# Substitutions in a minibinder against a Reyranella PqqD family protein

The target, a PqqD family protein from Reyranella: MLSKKSVVTLGVGILGSNGMNGSSLLYKKSARQVSCRINDEVAILDLDRAIYFGLQGVGVHIWDSLEQPRSVDDLCASVMAEFEVSEEACQADVVQILGSLEAEGLIEATR

The starting 68-residue minibinder: SEDEAEEFEIEKNGDMFTLRVRYSSPEEIREFLEERLEEIEENGDDPWERWVVKKFLKWVDKLIEKLQ

The predicted pose of the binder on its target:
Amino acid sequence: MLSKKSVVTLGVGILGSNGMNGSSLLYKKSARQVSCRINDEVAILDLDRAIYFGLQGVGVHIWDSLEQPRSVDDLCASVMAEFEVSEEACQADVVQILGSLEAEGLIEATR
Amino acid sequence: SEDEAEEFEIEKNGDMFTLRVRYSSPEEIREFLEERLEEIEENGDDPWERWVVKKFLKWVDKLIEKLQ
Repeated sequence: MLSKKSVVTLGVGILGSNGMNGSSLLYKKSARQVSCRINDEVAILDLDRAIYFGLQGVGVHIWDSLEQPRSVDDLCASVMAEFEVSEEACQADVVQILGSLEAEGLIEATR
Repeated sequence: SEDEAEEFEIEKNGDMFTLRVRYSSPEEIREFLEERLEEIEENGDDPWERWVVKKFLKWVDKLIEKLQ
């Protein structure tokens, strides 16, 4: 069944944080979205494209943490402080979520 | 970019859910999701799919409320 591929493309699935920078890229929320908290979840609307998103679990924690610019390392440390997850699994989850959010324009990378 | 593919798409990728629809009116999206829920019940009663669509209905309502 051919449906529009709405999945964000991350190139090869890895953010470009390759150790070129000591602390890697910092991410922050875009100004072109609006979000609200609903119980343990977050709803996000992309104001430019009228696309709706929902976050739960670790994704909510990440979204909340991005009220300030954060690197992948910052987010992994914060997630591991709140959840029982290995560092490797945490980094994979954080990278995947940030990649999806960035490809949708919900967050921006800065240096 | 091409955005004329389908009427809508719902994805779940880990902790992130995405709803892409052609309609940007909140009432049109709500109506669409209600129809989708009916289709799920007609084709097969899958509690998980029903749960996801109901989640988006609540999320859409809350976002609409915030925008108003």

In the starting model, the binder's second strand and the loop before it paired with the target backbone at Y52, G54 and Q56. On one side of this pairing, binder side chains met target F53, L55 and the helix bearing S100, L101 and E104. On the other, the binder's second helix lay across the target's sheet, from E41 to V34.

All structures and binding outcomes here were computational estimates, and none was measured. In each round a script made one or more substitutions in the parent, meaning the best design up to that point. Residues below belong to the binder unless marked as the target's.

## The paired strand and the neighboring helix

Round 1 combined E11→M, R20→Q and K62→W, and was predicted to be severely damaging. In the parent, R20 formed a salt bridge with target E104 and lay against target I51, although it also sat near the like charge of target R49. K62 rested on target C36 and I38, while E11 only grazed target V7. The variant could not be placed reliably on the target. Losing the salt bridge or adding a bulky ring at position 62 could have hurt, but the effects were not separable.

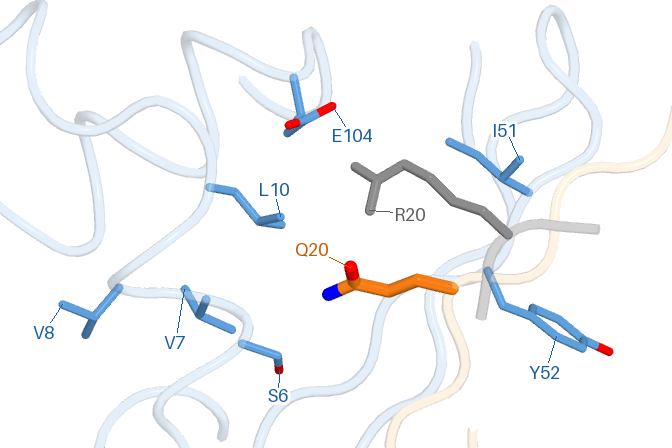
R20→Q, with the old side chain in gray, the new one in orange, and target residues including I51, Y52 and E104 in blue. The close-ups each come from a single predicted structure, whose polar contacts are dashed; the text counts only contacts that most of the models share.

Round 2 changed three consecutive strand residues, T18→L, L19→Y and R20→N, and was expected to reduce affinity sharply. T18 had touched target F53, and L19 had held target Y52 through both packing and a backbone hydrogen bond. No dependable binding mode emerged. This variant also gave up the arginine's charge, though crowding by the larger tyrosine was an equally plausible cause.

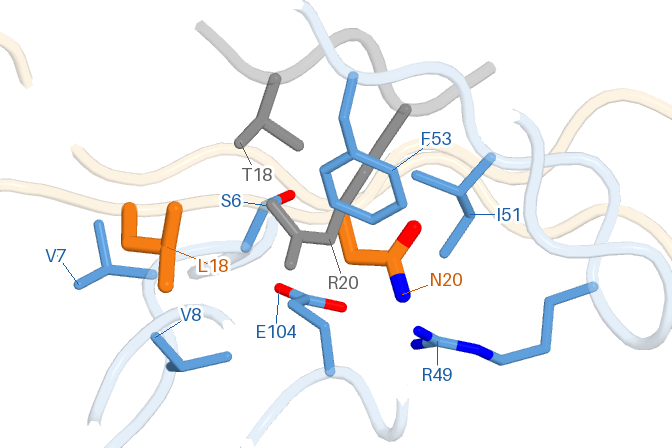
R20→N and T18→L, overlaid on the parent's pose, near target R49, I51, F53 and E104.

In round 3, M16→L alone was computed to be favorable. Leucine occupied the same pocket as methionine, between target F53, L55, S100 and L101. Elsewhere, D15 gained packing against target G59, and F56 against target F53. Leucine has fewer rotatable bonds, so it may have filled this largely hydrophobic pocket at a smaller cost in flexibility. The variant became the parent.

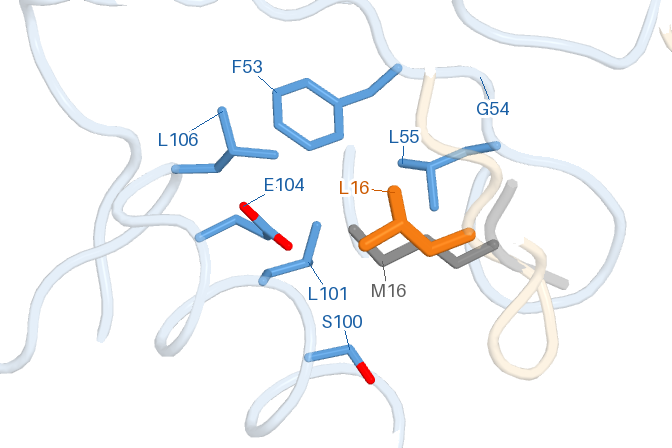
M16→L among target F53, L55, S100 and L101.

Round 4 placed W48→Y, V52→W and W59→H in the second helix, a set computed to be highly unfavorable. Neither W48 nor V52 had a consistent target contact. W59, however, had spread over target I38, E41, A43 and G54 and donated a hydrogen bond to that glutamate. The variant's position on the target was uncertain. A smaller, more polar histidine would probably cover this patch poorly, although the other substitutions might have disturbed the binder's fold.

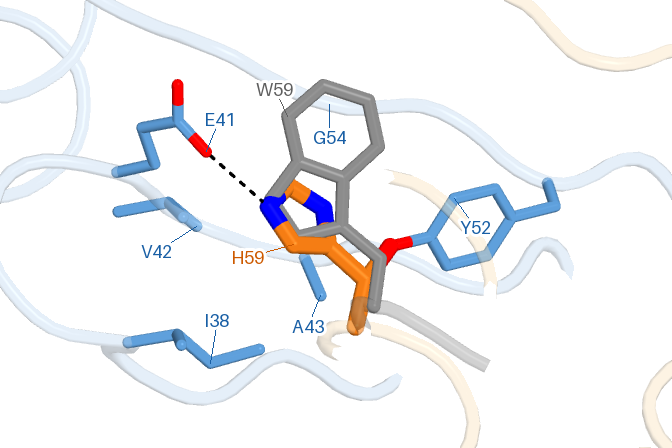
W59→H beside target I38, E41, A43 and G54.

Round 5 brought T18→I, E31→D and K62→A, which together were expected to enhance affinity. I18 kept the contact with target F53 and also reached target E104. A62 still touched target I38, and position 31 stayed off the interface. Packing of D15 on target G59 and of K66 on target S35 was lost. Isoleucine retains threonine's strand-friendly branching while offering more nonpolar surface, a reasonable explanation that this round did not isolate. All three substitutions were carried forward.

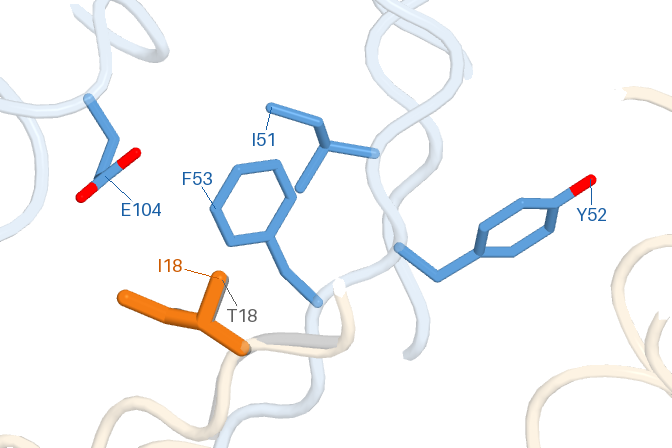
T18→I next to target I51, F53 and E104.

## The second helix and the binder's loops

In round 6, W59→Y was predicted to be damaging. Tyrosine preserved the hydrogen bond to target E41 and the packing on target E41, A43 and G54. It even touched target I38, which the tryptophan in this parent did not, while P26 lost contact with target Y52. Such similar contacts explained little, but the broader indole ring may have covered the sheet better. W59 stayed.

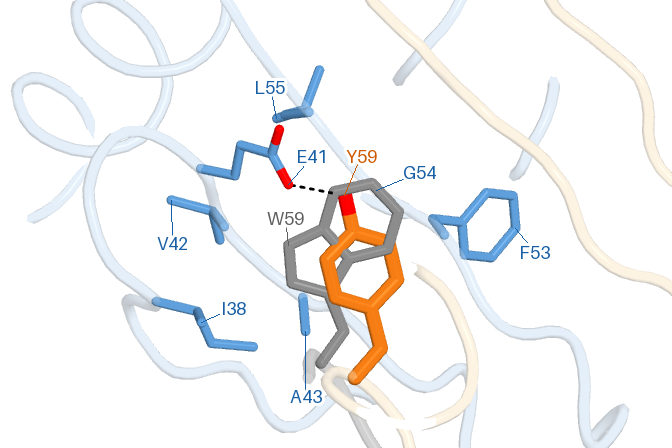
W59→Y against target I38, E41, A43 and G54.

Round 7, E7→D, was predicted to be tolerated, with essentially no change. This loop position made no lasting target contact with either residue, and shortening the side chain preserved its charge. The parent was retained.

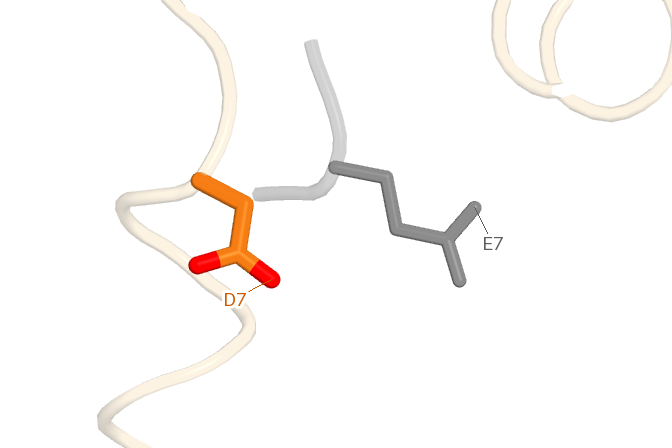
E7→D, with no target residue near enough to be shown.

In round 8, K55→Y was expected to reduce affinity greatly. The lysine, on the second helix, had formed a salt bridge with target E41, and with tyrosine the model found no convincing complex. Tyrosine can donate a hydrogen bond but carries no positive charge, which suggested that the ion pair mattered. Its bulk was another possible cause.

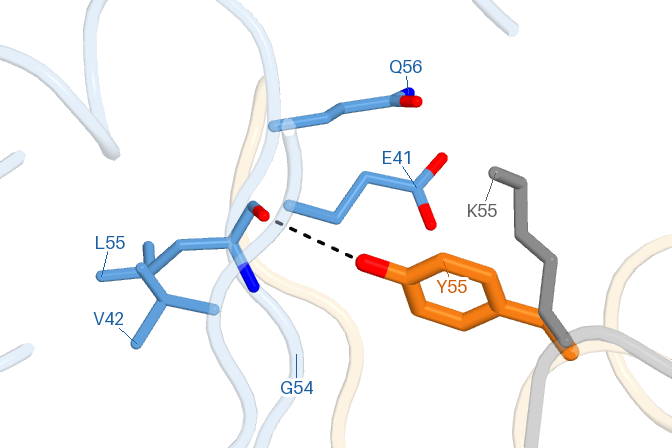
K55→Y near target E41, G54 and Q56.

Round 9 joined D15→L, I29→F and W59→Y, and was computed to be strongly unfavorable. D15 had paired with the backbone of target Q56 and hydrogen-bonded to the backbone of target V58 and G59, at the start of a helix. Aspartate suits the exposed amide groups at such a helix end, whereas a leucine side chain cannot accept hydrogen bonds. I29 had leaned on target Y52. With no trustworthy pose, and with W59→Y already unfavorable alone, the blame could not be assigned to D15→L.

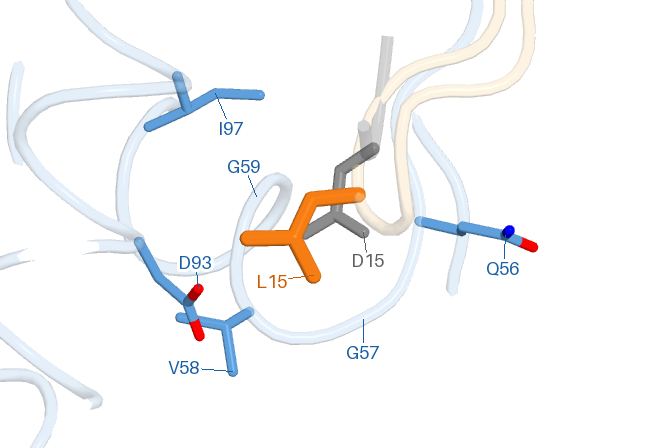
D15→L beside target Q56, G57, V58 and G59.

Round 10 tested L63→G, which was predicted to be very damaging. L63 had reached from the second helix into a mostly hydrophobic patch formed by target C36, A43, I44, L45 and Y52. Glycine held none of these contacts, the binder shifted, and K66 came away from target V34. The leucine probably anchored this end of the helix, and glycine's flexibility may also have weakened the helix itself.

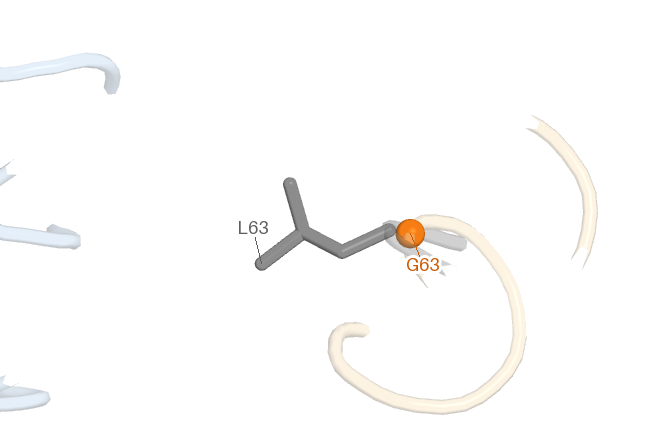
L63→G, with the parent overlaid on the new pose and no target residue close enough to draw.

In round 11, D3→F and F8→Y were together predicted to be advantageous. Both lay in the binder's N-terminal loop region, and neither engaged the target steadily before or after. The contacts therefore did not explain the gain, though an effect on the binder's own structure was possible. Both substitutions entered the parent.

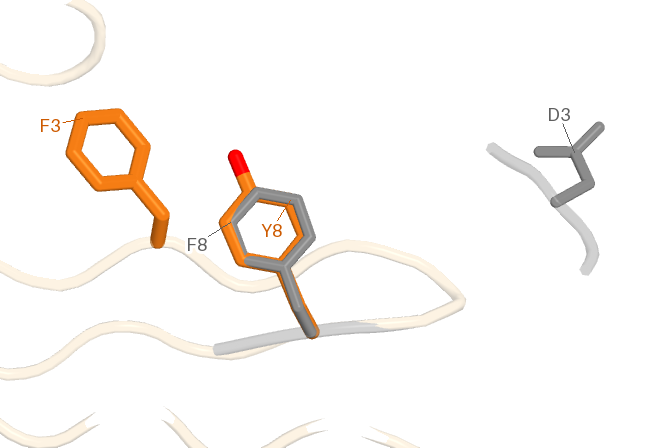
D3→F and F8→Y, with the parent overlaid on the new pose and no target residue within drawing range.

## Around target Y52 and E41

Round 12 made the single substitution I29→A, and it was expected to enhance affinity. This first-helix position touched target Y52 with either side chain, so the contacts gave no clear reason. Alanine favors helices more than β-branched isoleucine does, and removing that branch may have let the helix settle more comfortably beside the ring. A29 was kept.

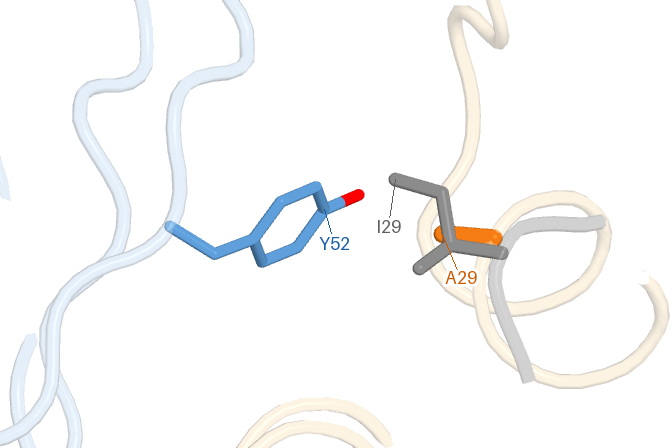
I29→A beside target Y52.

In round 13, K55→G was computed to be highly unfavorable. The side chain that had paired with target E41 was gone, and the binder again lacked a reliable placement. Glycine could have destabilized the helix, but a large aromatic residue and the smallest residue had now failed alike. Their shared loss of positive charge was the simplest interpretation.

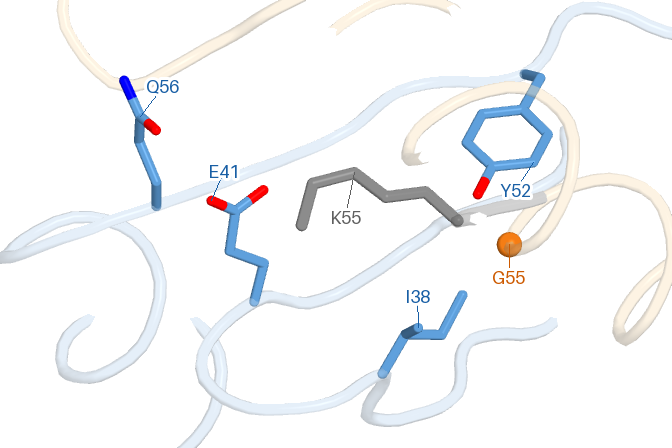
K55→G with target I38, E41, Y52 and Q56.

Round 14, S25→Q, was predicted to be tolerated without a clear benefit. S25, in the loop before the first helix, had only brushed target Y52. Q25 made a backbone-mediated hydrogen bond to that residue, and Y23 gained one too. Additional modelled hydrogen bonds thus did not guarantee a better outcome, and serine remained in the parent.

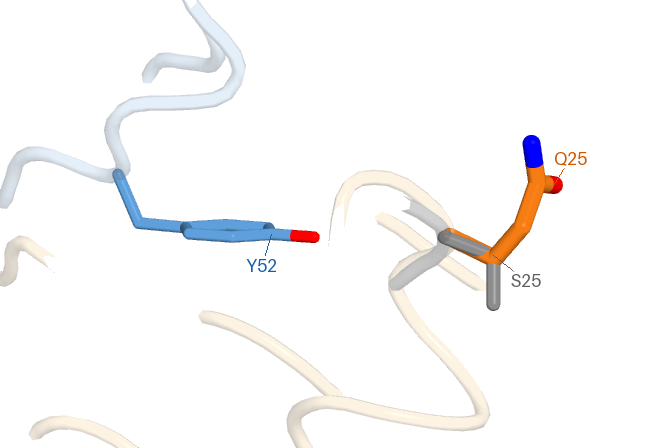
S25→Q near target Y52, with the parent overlaid on the new pose.

Round 15 combined I10→L, V21→T and A29→L, and was computed to be favorable. V21 had simply rested against target Y52. T21 kept that contact and added both packing and a backbone-to-backbone hydrogen bond with target A50, extending the strand pairing. L29 still touched target Y52, and position 10 remained away from the target. Elsewhere, Y23 gained a backbone hydrogen bond to target Y52, D15 met target G57, and R20 came near the like charge of target R49.

The longer pairing was an attractive explanation, although no substitution was tested alone. Leucine's presence at position 29 also suggested that round 12 had reflected helix preference or shape more than small size. All three were carried forward.

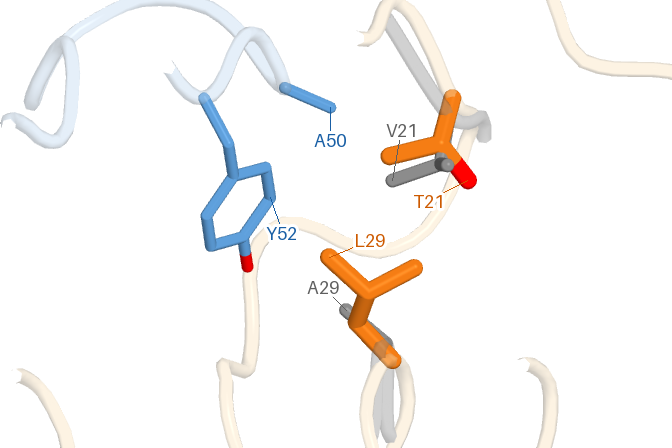
V21→T and A29→L by target A50 and Y52, with the parent overlaid on the new pose.

In round 16, Y23→K, D46→F and F56→Y were expected to reduce affinity substantially. F56 had sat against target Y52 and F53, but Y56 made no persistent contact. K23 lost the hydrogen bond to target Y52, as did S24, and D15 left target G57. Position 46 was off the interface in both designs. An added hydroxyl may have fitted poorly among the aromatic rings, or the lysine may have rearranged its loop.

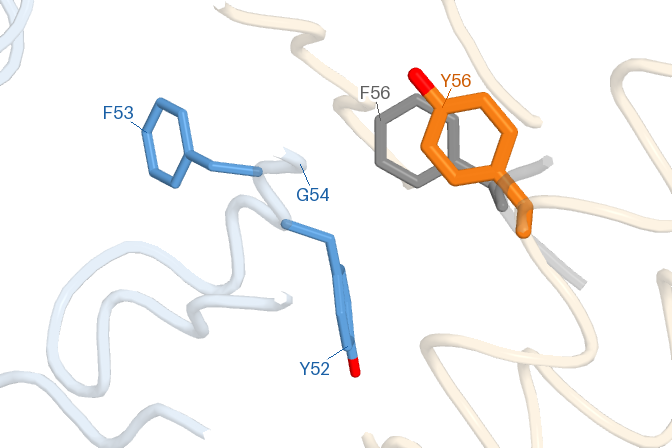
F56→Y next to target Y52, F53 and G54.

Round 17 paired D46→F with W59→F and was predicted to be damaging. F59 covered target I38, E41, A43 and G54 but had no donor to replace tryptophan's hydrogen bond to the glutamate. D15 also lost its packing on target G57. F46 had no regular target contact, though an indirect effect could not be excluded. Since tyrosine had kept the hydrogen bond and still fallen short in round 6, tryptophan's size and shape probably mattered.

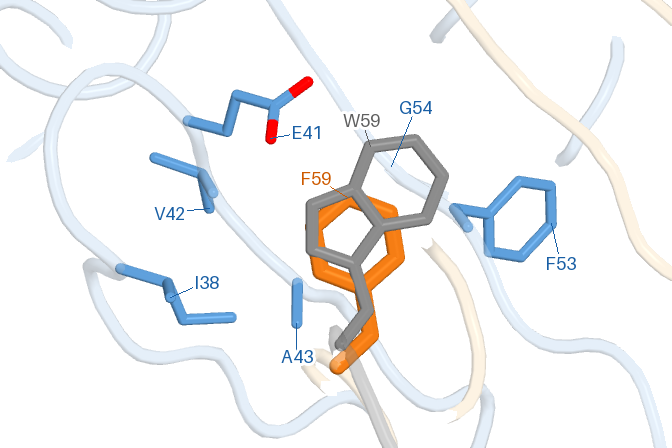
W59→F against target I38, E41, A43 and G54.

## The strand pairing and its flanking loops

In round 18, L19→I was computed to be strongly unfavorable. I19 retained both the backbone hydrogen bond and the packing with target Y52. However, T21 lost its hydrogen bond and packing with target A50, and D15 slipped off target G57. New contacts along the second helix did not compensate: W59 with target I38, L63 with target V34, and K66 with the backbone of target S35. Moving the side-chain branch closer to the backbone may have tilted the binder enough to loosen the ends of the pairing.

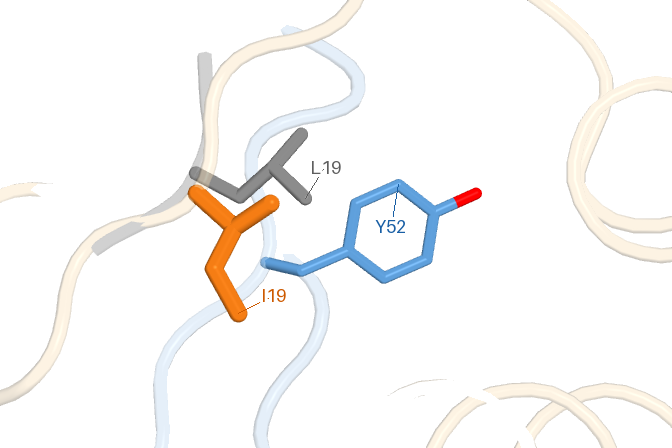
L19→I beside target Y52.

Round 19 introduced D15→Y, T21→Y and F56→G, and was predicted to be severely damaging. In the parent, D15 engaged target Q56 through G59, T21 paired with target A50, and F56 lay on target Y52 and F53. The variant gave no credible docked arrangement. Bulky rings at both ends of the strand and the loss of an aromatic side chain from the helix could each have contributed.

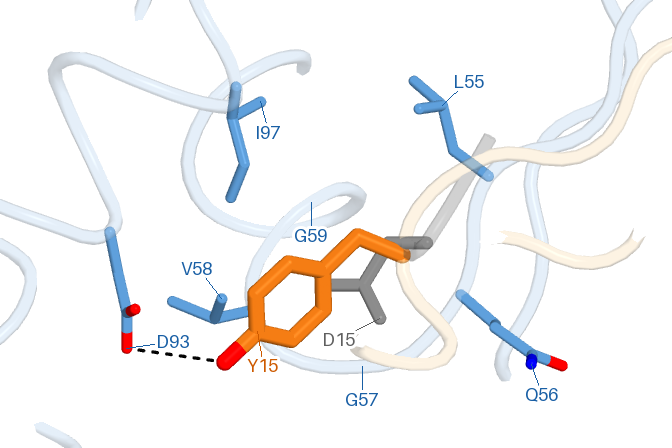
D15→Y near target Q56, G57, V58 and G59.

## The whole interface

The best design came from round 15 and was expected to have far better affinity than the start. It carried D3→F, F8→Y, I10→L, M16→L, T18→I, V21→T, I29→L, E31→D and K62→A, and its interface was predicted with confidence.

Its sequence: SEFEAEEYELEKNGDLFILRTRYSSPEELRDFLEERLEEIEENGDDPWERWVVKKFLKWVDALIEKLQ

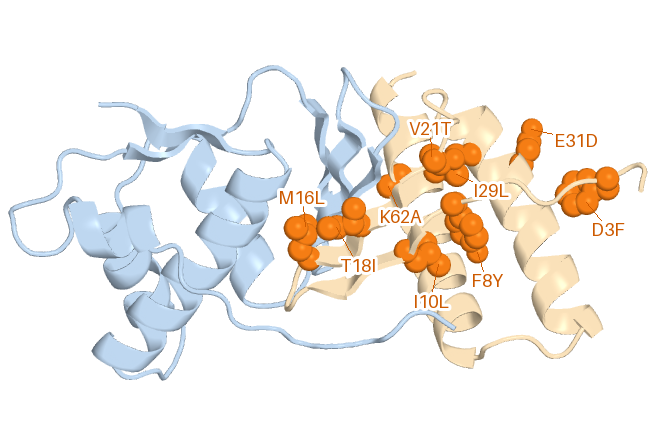
The final complex, with the target in pale blue, the binder in pale orange, and side chains that differ from the start as orange spheres.

The predictions favored a binder strand paired along target A50, Y52, G54 and Q56. On that strand they preferred leucine to methionine at position 16, in the pocket by target F53 and L101, and strongly preferred leucine to isoleucine at position 19. Isoleucine at 18 and threonine at 21 belonged to favorable combinations. Aspartate at 15, against the target's helix end, and arginine at 20, facing target E104, looked worth keeping, although they were only replaced alongside other residues.

On the second helix, the predictions favored a positive lysine at 55 for target E41, a broad tryptophan at 59 over target E41, A43 and G54, and a hydrophobic leucine at 63. Phenylalanine at 56 had less direct support. On the first helix, alanine or leucine at 29 suited target Y52. The changes to avoid, as modelled, were removing the charge at 55, shrinking the ring at 59, stripping the side chain from 63 and introducing β-branching at 19.